The binder covered a surface of the Bacilli ribosome maturation factor RimM made up of strands and the loops around them, with a mix of hydrophobic and charged side chains. It was a 78-residue minibinder with a long N-terminal loop and two helices. All structures and binding effects described here were computed, not measured.

Target sequence: MTNWFNVGRLVNTHGVRGEVRVLSNTDFGEERFAIGSQLKVASSPDEKGTLIQVKSHRKHKNFDLLTFEGYTNMNEVEEFKGKYMYVSEKQLSELGENEFYYHEIIGCQAIDEDGHSLGMIKEIIETGANDVWVVERKGKKDLLLPYIEDVIKEVNLNESIVKVHLLEGLDDV

Starting binder: RRYTRGSNPWAEGRTPEAEDRIDRALEDLARSLARGYLRKVRAMRAGDYDERDLRQAKLDYEIMADLFESVERRRLAR

Folding the sequences together gives this model.
């Protein structure tokens, strides 16, 4: 099963030559909306929707303006108005190192290498270097996990589980 | 920059008090890693180390430094 992740909303058409106005949900619009990117347009991530391929991309005020291969006029894109754009899990893996949406990680169960639950990830702190994933724990202080390879060992989005290696000092606060 | 869905909605609307709590938690973590770093350095000076200790000390230092720098930047931005 392919998982799809929201990267924007098609809010309107733009002009008569098949451009659409997208309100982006991503800081990586240059990558996600690059020419040739394959995206899904749908009302929900579970809907089959319409697979499109980006033909052109430009910034305009607060919008990303896109055209799609095979869609050359307003009538052809009118049905997309109000729908959402999604990128596939496979495409994310191919484009990013270990990049995830905040909504994919927040709510995941953190487990140690023995499989014991540490708690639930409730928040991500952006530090400018390595993000810090915050685990809420019952009756204990929050556990702060730097997002580095030595600490975050595996992210299983299908099961909403994150495997963690607790370096000395991480659980001493 | 890490891939995100636009903005971090859980950071949206944090109070100044919540931001201060975060800074203190980051500092507490940095201090804990500093203690672990010093413990490992002392073991190494005593000839009581292995290559794992060296790698872990380097990690402790790098994470600690990043955390302190992050708190500094966050406070200056406010």
């Amino acid at each position: 099963m392919t998982n799809w992740f929201n990267v924007g909303r098609l809010v309107n058409t733009h002009g008569v030559r098949g451009e659409v106005r997208v309100l982006s949900n991503t800081d990586f619009g240059e990558e996600r909306f690059a020419i040739g990117s394959q995206l899904k347009v749908a009302s929900s991530p579970d809907e089959k929707g319409t697979l499109i391929q980006v033909k052109s991309h430009r910034k305009h005020k607060n919008f990303d303006l896109l055209t799609f291969e095979g869609y050359t006029n307003m009538n052809e894109v009118e049905e997309f108005k109000g729908k959402y754009m999604y990128v596939s899990e496979k495409q994310l893996s191919e484009l990013g190192e270990n990049e995830f949406y905040y909504h994919e990680i927040i709510g995941c169960q953190a487990i140690d290498e023995d499989g014991h639950s540490l708690g639930m990830i409730k928040e991500i702190i952006e530090t400018g270097a390595n993000d810090v994933w915050v685990v809420e724990r019952k009756g204990k202080k929050d556990l702060l996990l730097p997002y580095i390879e030595d600490v975050i060992k595996e992210v299983n989005l299908n099961e909403s589980i994150v495997k963690v290696h607790l370096l000395e000092g991480l659980d001493d606060v | 920059r890490r891939y995100t869905r636009g903005s971090n909605p859980w950071a949206e609307g944090r109070t100044p008090e919540a931001e201060d709590r975060i800074d203190r938690a980051l500092e507490d973590l940095a201090r804990s890693l500093a203690r672990g770093y010093l413990r490992k350095v002392r073991a190494m000076r005593a000839g009581d180390y292995d290559e794992r200790d060296l790698r872990q000390a380097k990690l402790d230092y790098e994470i600690m430094a990043d955390l302190f720098e992050s708190v500094e930047r966050r406070r200056l931005a406010r």

The first variant combined R14->E, L29->I and R39->T, and ranked far worse than the starting design. In the binder, loop residue R14 had formed a salt bridge with target E123, while on helix 1 L29 had rested against target L170 and R39 had paired with target E168. The variant could not be placed reliably, and no single replacement could be blamed.

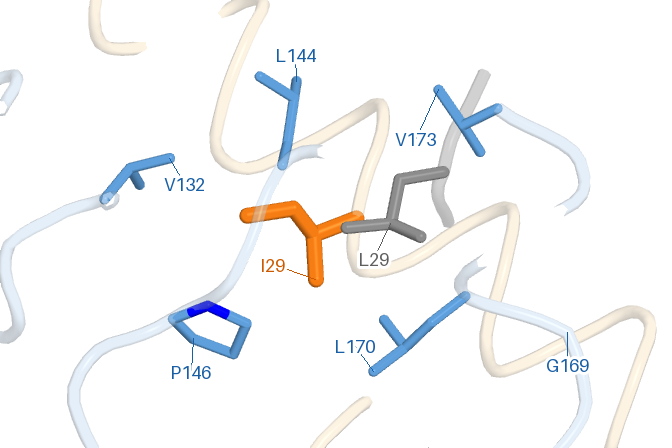
L29->I among target V132, L144, P146 and L170, with the old side chain gray, the new one orange and target residues blue. The close-ups each come from a single predicted structure, whose polar contacts are dashed; only those that persist from model to model count as bonds in the text.

With A25->L on helix 1, predicted affinity decreased. Leucine only grazed target L144, as alanine had, and binder R21 gained a salt bridge with target E123. These contacts did not explain the decline.

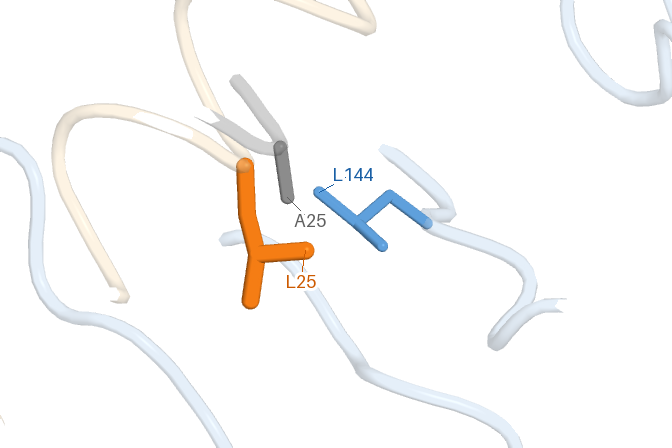
A25->L beside target L144.

On helix 2, I63->A scored below the starting design. Isoleucine had lain against target P146 and I148, whereas alanine reached only I148. The binder moved, gaining contacts through its R5 but losing several along helix 1, which suggested that hydrophobic bulk here helped seat the helices.

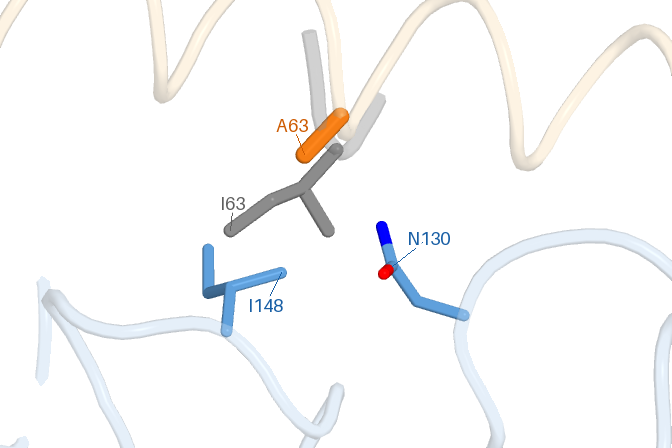
I63->A near target N130 and I148, with the old binder overlaid on the new pose.

Together, R2->Y, W10->F and L29->I had a strongly negative predicted effect. In the binder's loop, R2 had brushed target N98 and Y147, and W10 had leaned on target I106. No trustworthy binding arrangement emerged. L29->I also appeared in the first variant but was never tested alone.

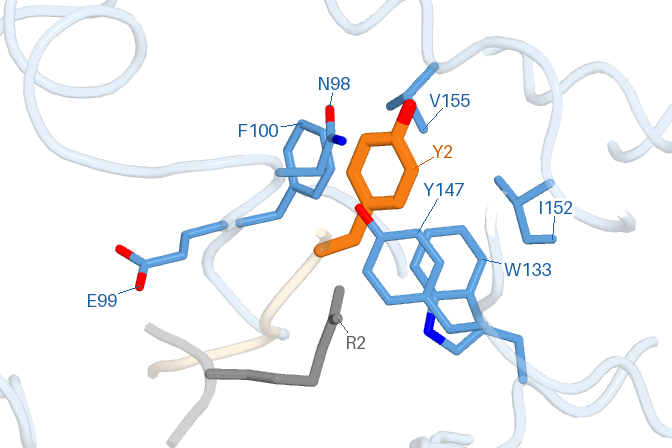
R2->Y near target N98 and Y147, with the variant overlaid on the earlier pose.

R14->G, A25->L and S70->Q were jointly expected to hurt considerably. Glycine removed the charge that had paired with target E123, and glutamine displaced a helix 2 serine that had hydrogen-bonded to the backbone of target T127. The variant's placement was too uncertain to reveal new contacts.

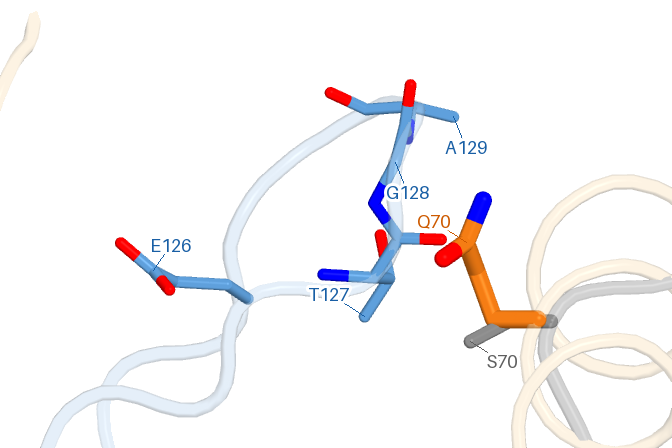
S70->Q near target T127 and A129, with the variant overlaid on the earlier pose.

W10->S increased predicted affinity. In place of tryptophan's contact with target I106, serine sat against target E123 and hydrogen-bonded to the backbone of target I124. The binder repositioned, its R5 forming backbone hydrogen bonds with target F100 and Y102 and its N8 bonding to target E126. A small polar residue probably let the loop settle along the exposed backbone. This became the best design so far.

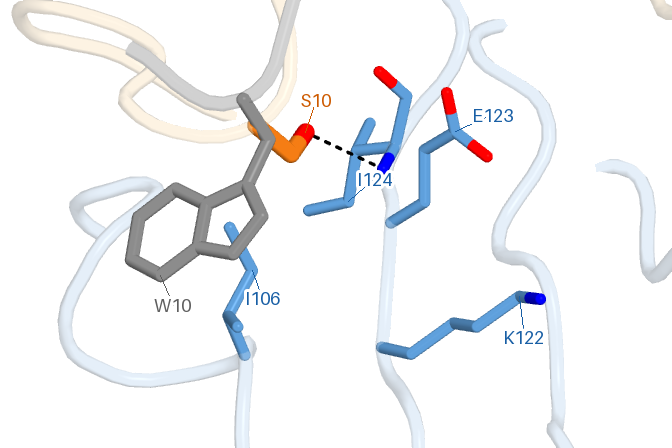
W10->S beside target I106, E123 and I124.

D60->Y on helix 2 left predicted affinity about level. Aspartate had only skimmed target E168, while tyrosine contacted target L167 and E168 and hydrogen-bonded to the latter's backbone. Binder K40 lost its salt bridge with that glutamate, perhaps cancelling the gain, and the replacement was not kept.

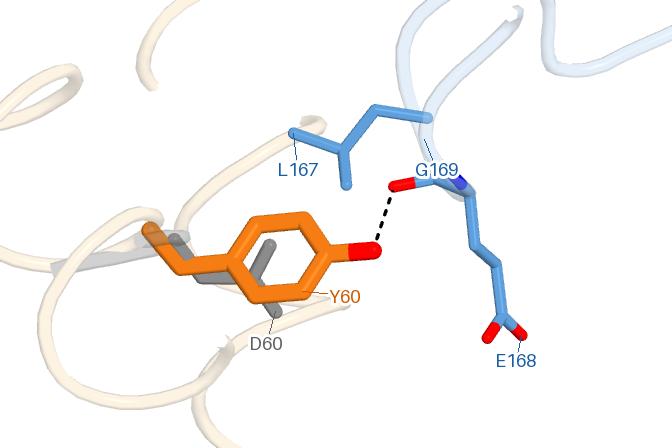
D60->Y beside target L167 and E168.

The variant carrying S10->K, A11->D and R73->S ranked worse. Lysine still touched target E123 but lacked serine's hydrogen bond. Position 11, formerly in light contact with target E126, now put a negative charge beside it, and position 73 on helix 2 lost its bond to the backbone of target T127. Any of these could have contributed.

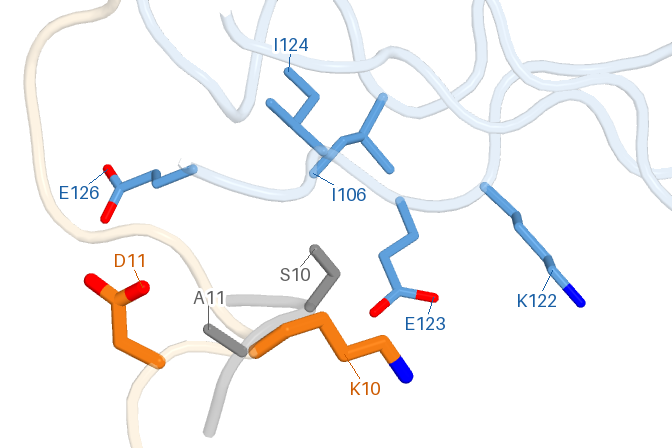
S10->K and A11->D near target E123, I124 and E126.

Predicted affinity fell sharply with L26->V on helix 1. Leucine had nestled against target I125 and V132, but the shorter valine made only glancing contact with target I125 and L144, and binder D66 came away from target A129. This hydrophobic patch seemed to need leucine's reach.

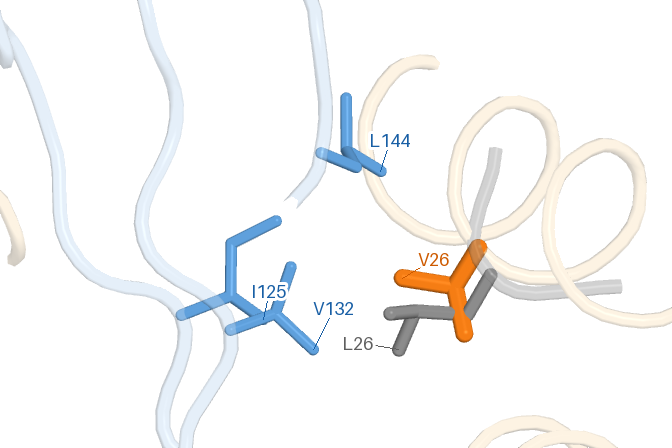
L26->V facing target I125, V132 and L144.

On its own, R14->E scored far below the best design so far. Arginine had supplied a salt bridge with target E123 and a hydrogen bond to the backbone of target I124. Glutamate held no lasting contact, plausibly repelled by the acidic partner, and binder L29, S32 and D66 also lost contacts. The charge reversal may thus have been enough to account for the first variant's result.

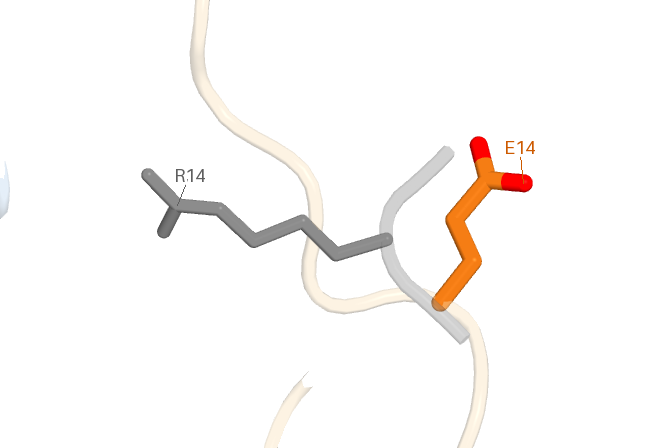
R14->E, with the old binder overlaid on the new pose and no target residue near enough to draw.

L33->F on helix 1 had a positive predicted effect. Leucine had met only target G169, whereas the ring spread across target L167, G169 and L170. Broader hydrophobic coverage apparently outweighed the loss of helix 2 contacts with target P146 and A129 and of binder S70's hydrogen bond. F33 joined S10 in the best design so far.

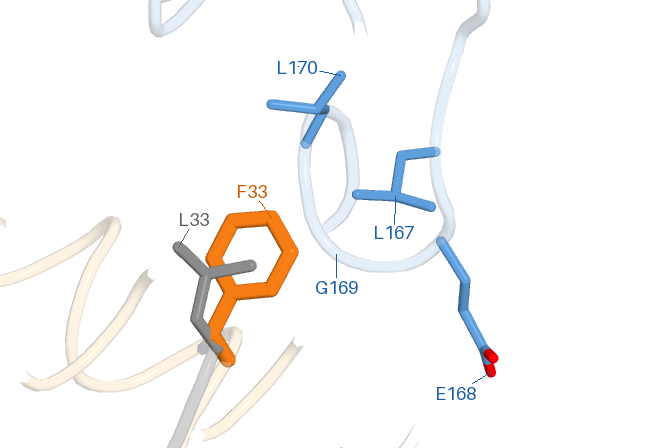
L33->F against target L167, G169 and L170.

S70->A ranked about the same and was not adopted. Both side chains rested on target T127. Serine's hydrogen bond was already absent in this background, so there was probably little to lose with the hydroxyl.

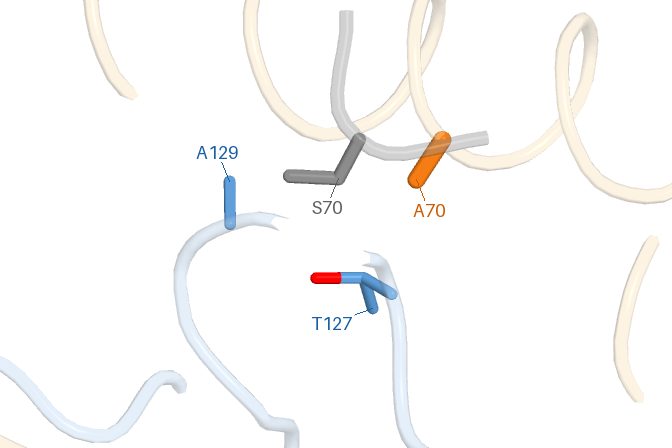
S70->A beside target T127 and A129.

S10->N was expected to hurt. Asparagine preserved both the contact with target E123 and the bond to the backbone of target I124, yet binder R5 lost its packing against target E99 and binder N8 its bond to target E126. The larger side chain may have disturbed the rest of the loop.

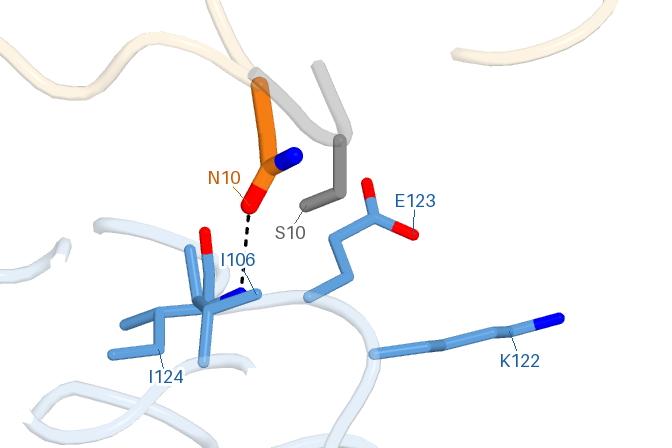
S10->N beside target E123 and I124.

R5->P made no clear difference to predicted affinity. In the binder's loop, arginine had made a salt bridge with target E99, contact with target Y101 and backbone hydrogen bonds with target F100 and Y102. Proline retained just a light touch on Y101. The contacts did not explain why this cost so little, and arginine stayed.

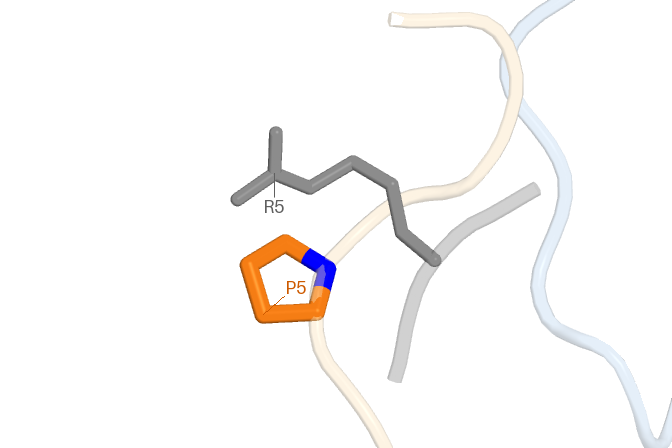
R5->P, with the old binder overlaid on the new pose and no target residue near enough to draw.

Combining T4->R, S10->W and S32->A produced a variant that ranked far worse. Each replacement removed a hydrogen bond: loop position 4 with target Y102, position 10 with target I124, and helix 1 position 32 with the backbone of target G169. Tryptophan lay against target Y102, H103 and I106 instead, and the binder moved. Position 10 had already fared worse as tryptophan, but the shares could not be separated.

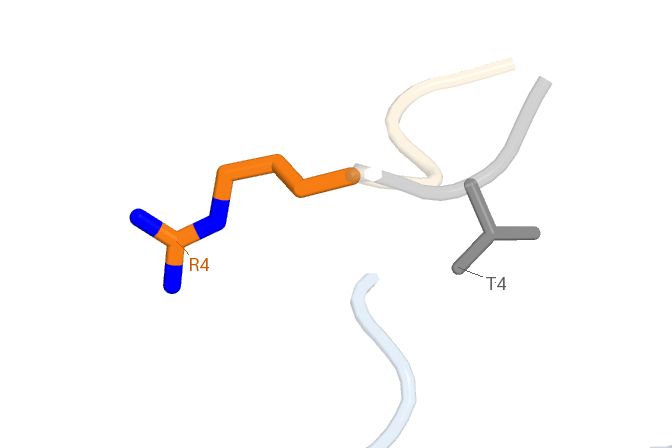
T4->R, with the old binder overlaid on the new pose and no target residue near enough to draw.

For D50->S, the predicted effect was neutral. Neither side chain at this binder loop position made persistent contact with the target, and aspartate was retained.

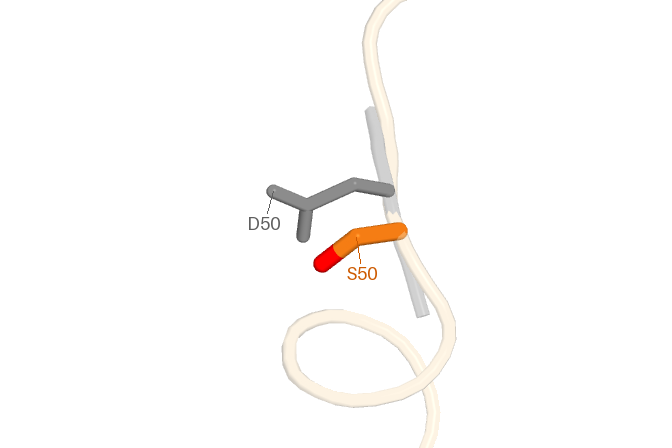
D50->S, with no target residue near enough to draw.

T4->G, S10->W and F33->L together lowered predicted affinity greatly. Glycine lost threonine's bond and packing with target Y102, tryptophan touched that tyrosine instead of bonding to target I124, and leucine again reached only target G169. Undoing both earlier gains probably explained much of the decline, leaving glycine's part unknown.

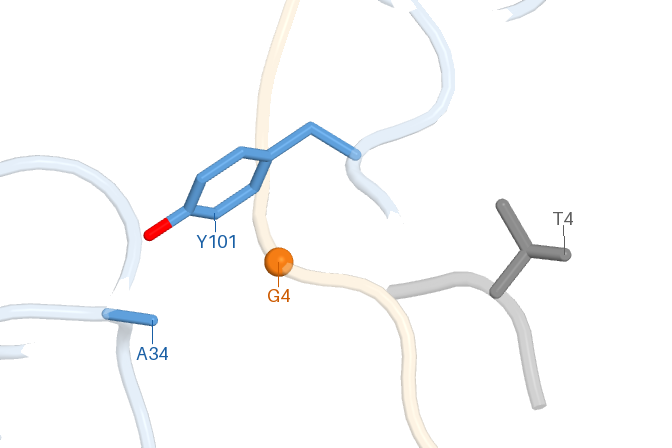
T4->G near target A34 and Y101, with the old binder overlaid on the new pose.

Q56->L, D60->H and I63->L, all on helix 2, scored above the best design so far and were kept. Position 56 went from no stable contact to brushing target L167. Histidine, unlike aspartate, lay against that leucine and hydrogen-bonded to the backbone of target E168. Position 63 now covered target P146 as well as I148. Binder F33 traded target L167 for P146, and binder D66 regained target A129, although binder L26 lost target V132. Tyrosine at 60 had made similar contacts without benefit, and none of the three replacements could be credited alone.

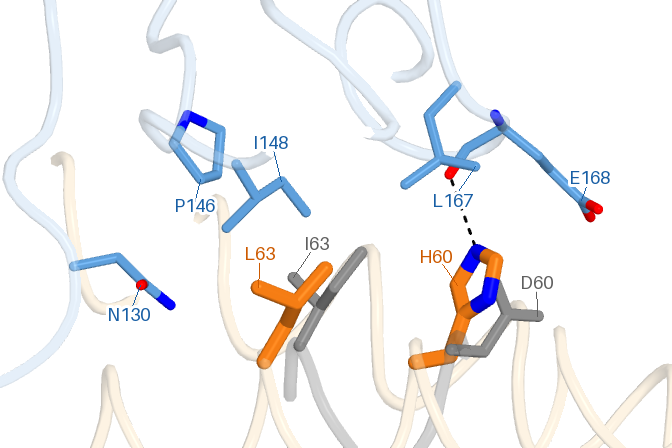
I63->L and D60->H near target P146, I148, L167 and E168.

That variant was the best overall. It carried W10->S, L33->F, Q56->L, D60->H and I63->L, ranked far better than the start, and had a confidently predicted interface.

Final binder: RRYTRGSNPSAEGRTPEAEDRIDRALEDLARSFARGYLRKVRAMRAGDYDERDLRLAKLHYELMADLFESVERRRLAR

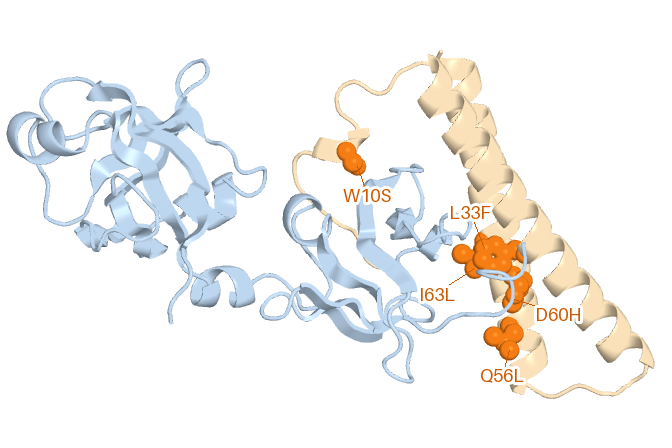
The final complex, with the target pale blue, the binder pale orange and side chains that differ from the start as orange spheres.

Against this target, the predictions favored a hydrophobic center with polar anchors around it. On the helices, that meant leucine at binder position 26 against target I125, an aromatic ring at 33 over target G169 and L170, and a sizeable aliphatic residue at 63 against target P146 and I148. In the loop, it meant arginine at 14 paired with target E123 and a small serine at 10 bonded to the backbone of target I124. The final model also had binder L29 on target L170, binder S32 and H60 bonded to the target backbone, and binder R39 and K40 paired with target E168, though their separate worth was untested.

The predictions disfavored shortening the side chains at binder positions 26 and 63, an acid at 14, leucine at 25, and asparagine or tryptophan at 10. Positions 5, 50 and 70 tolerated the single replacements tried there.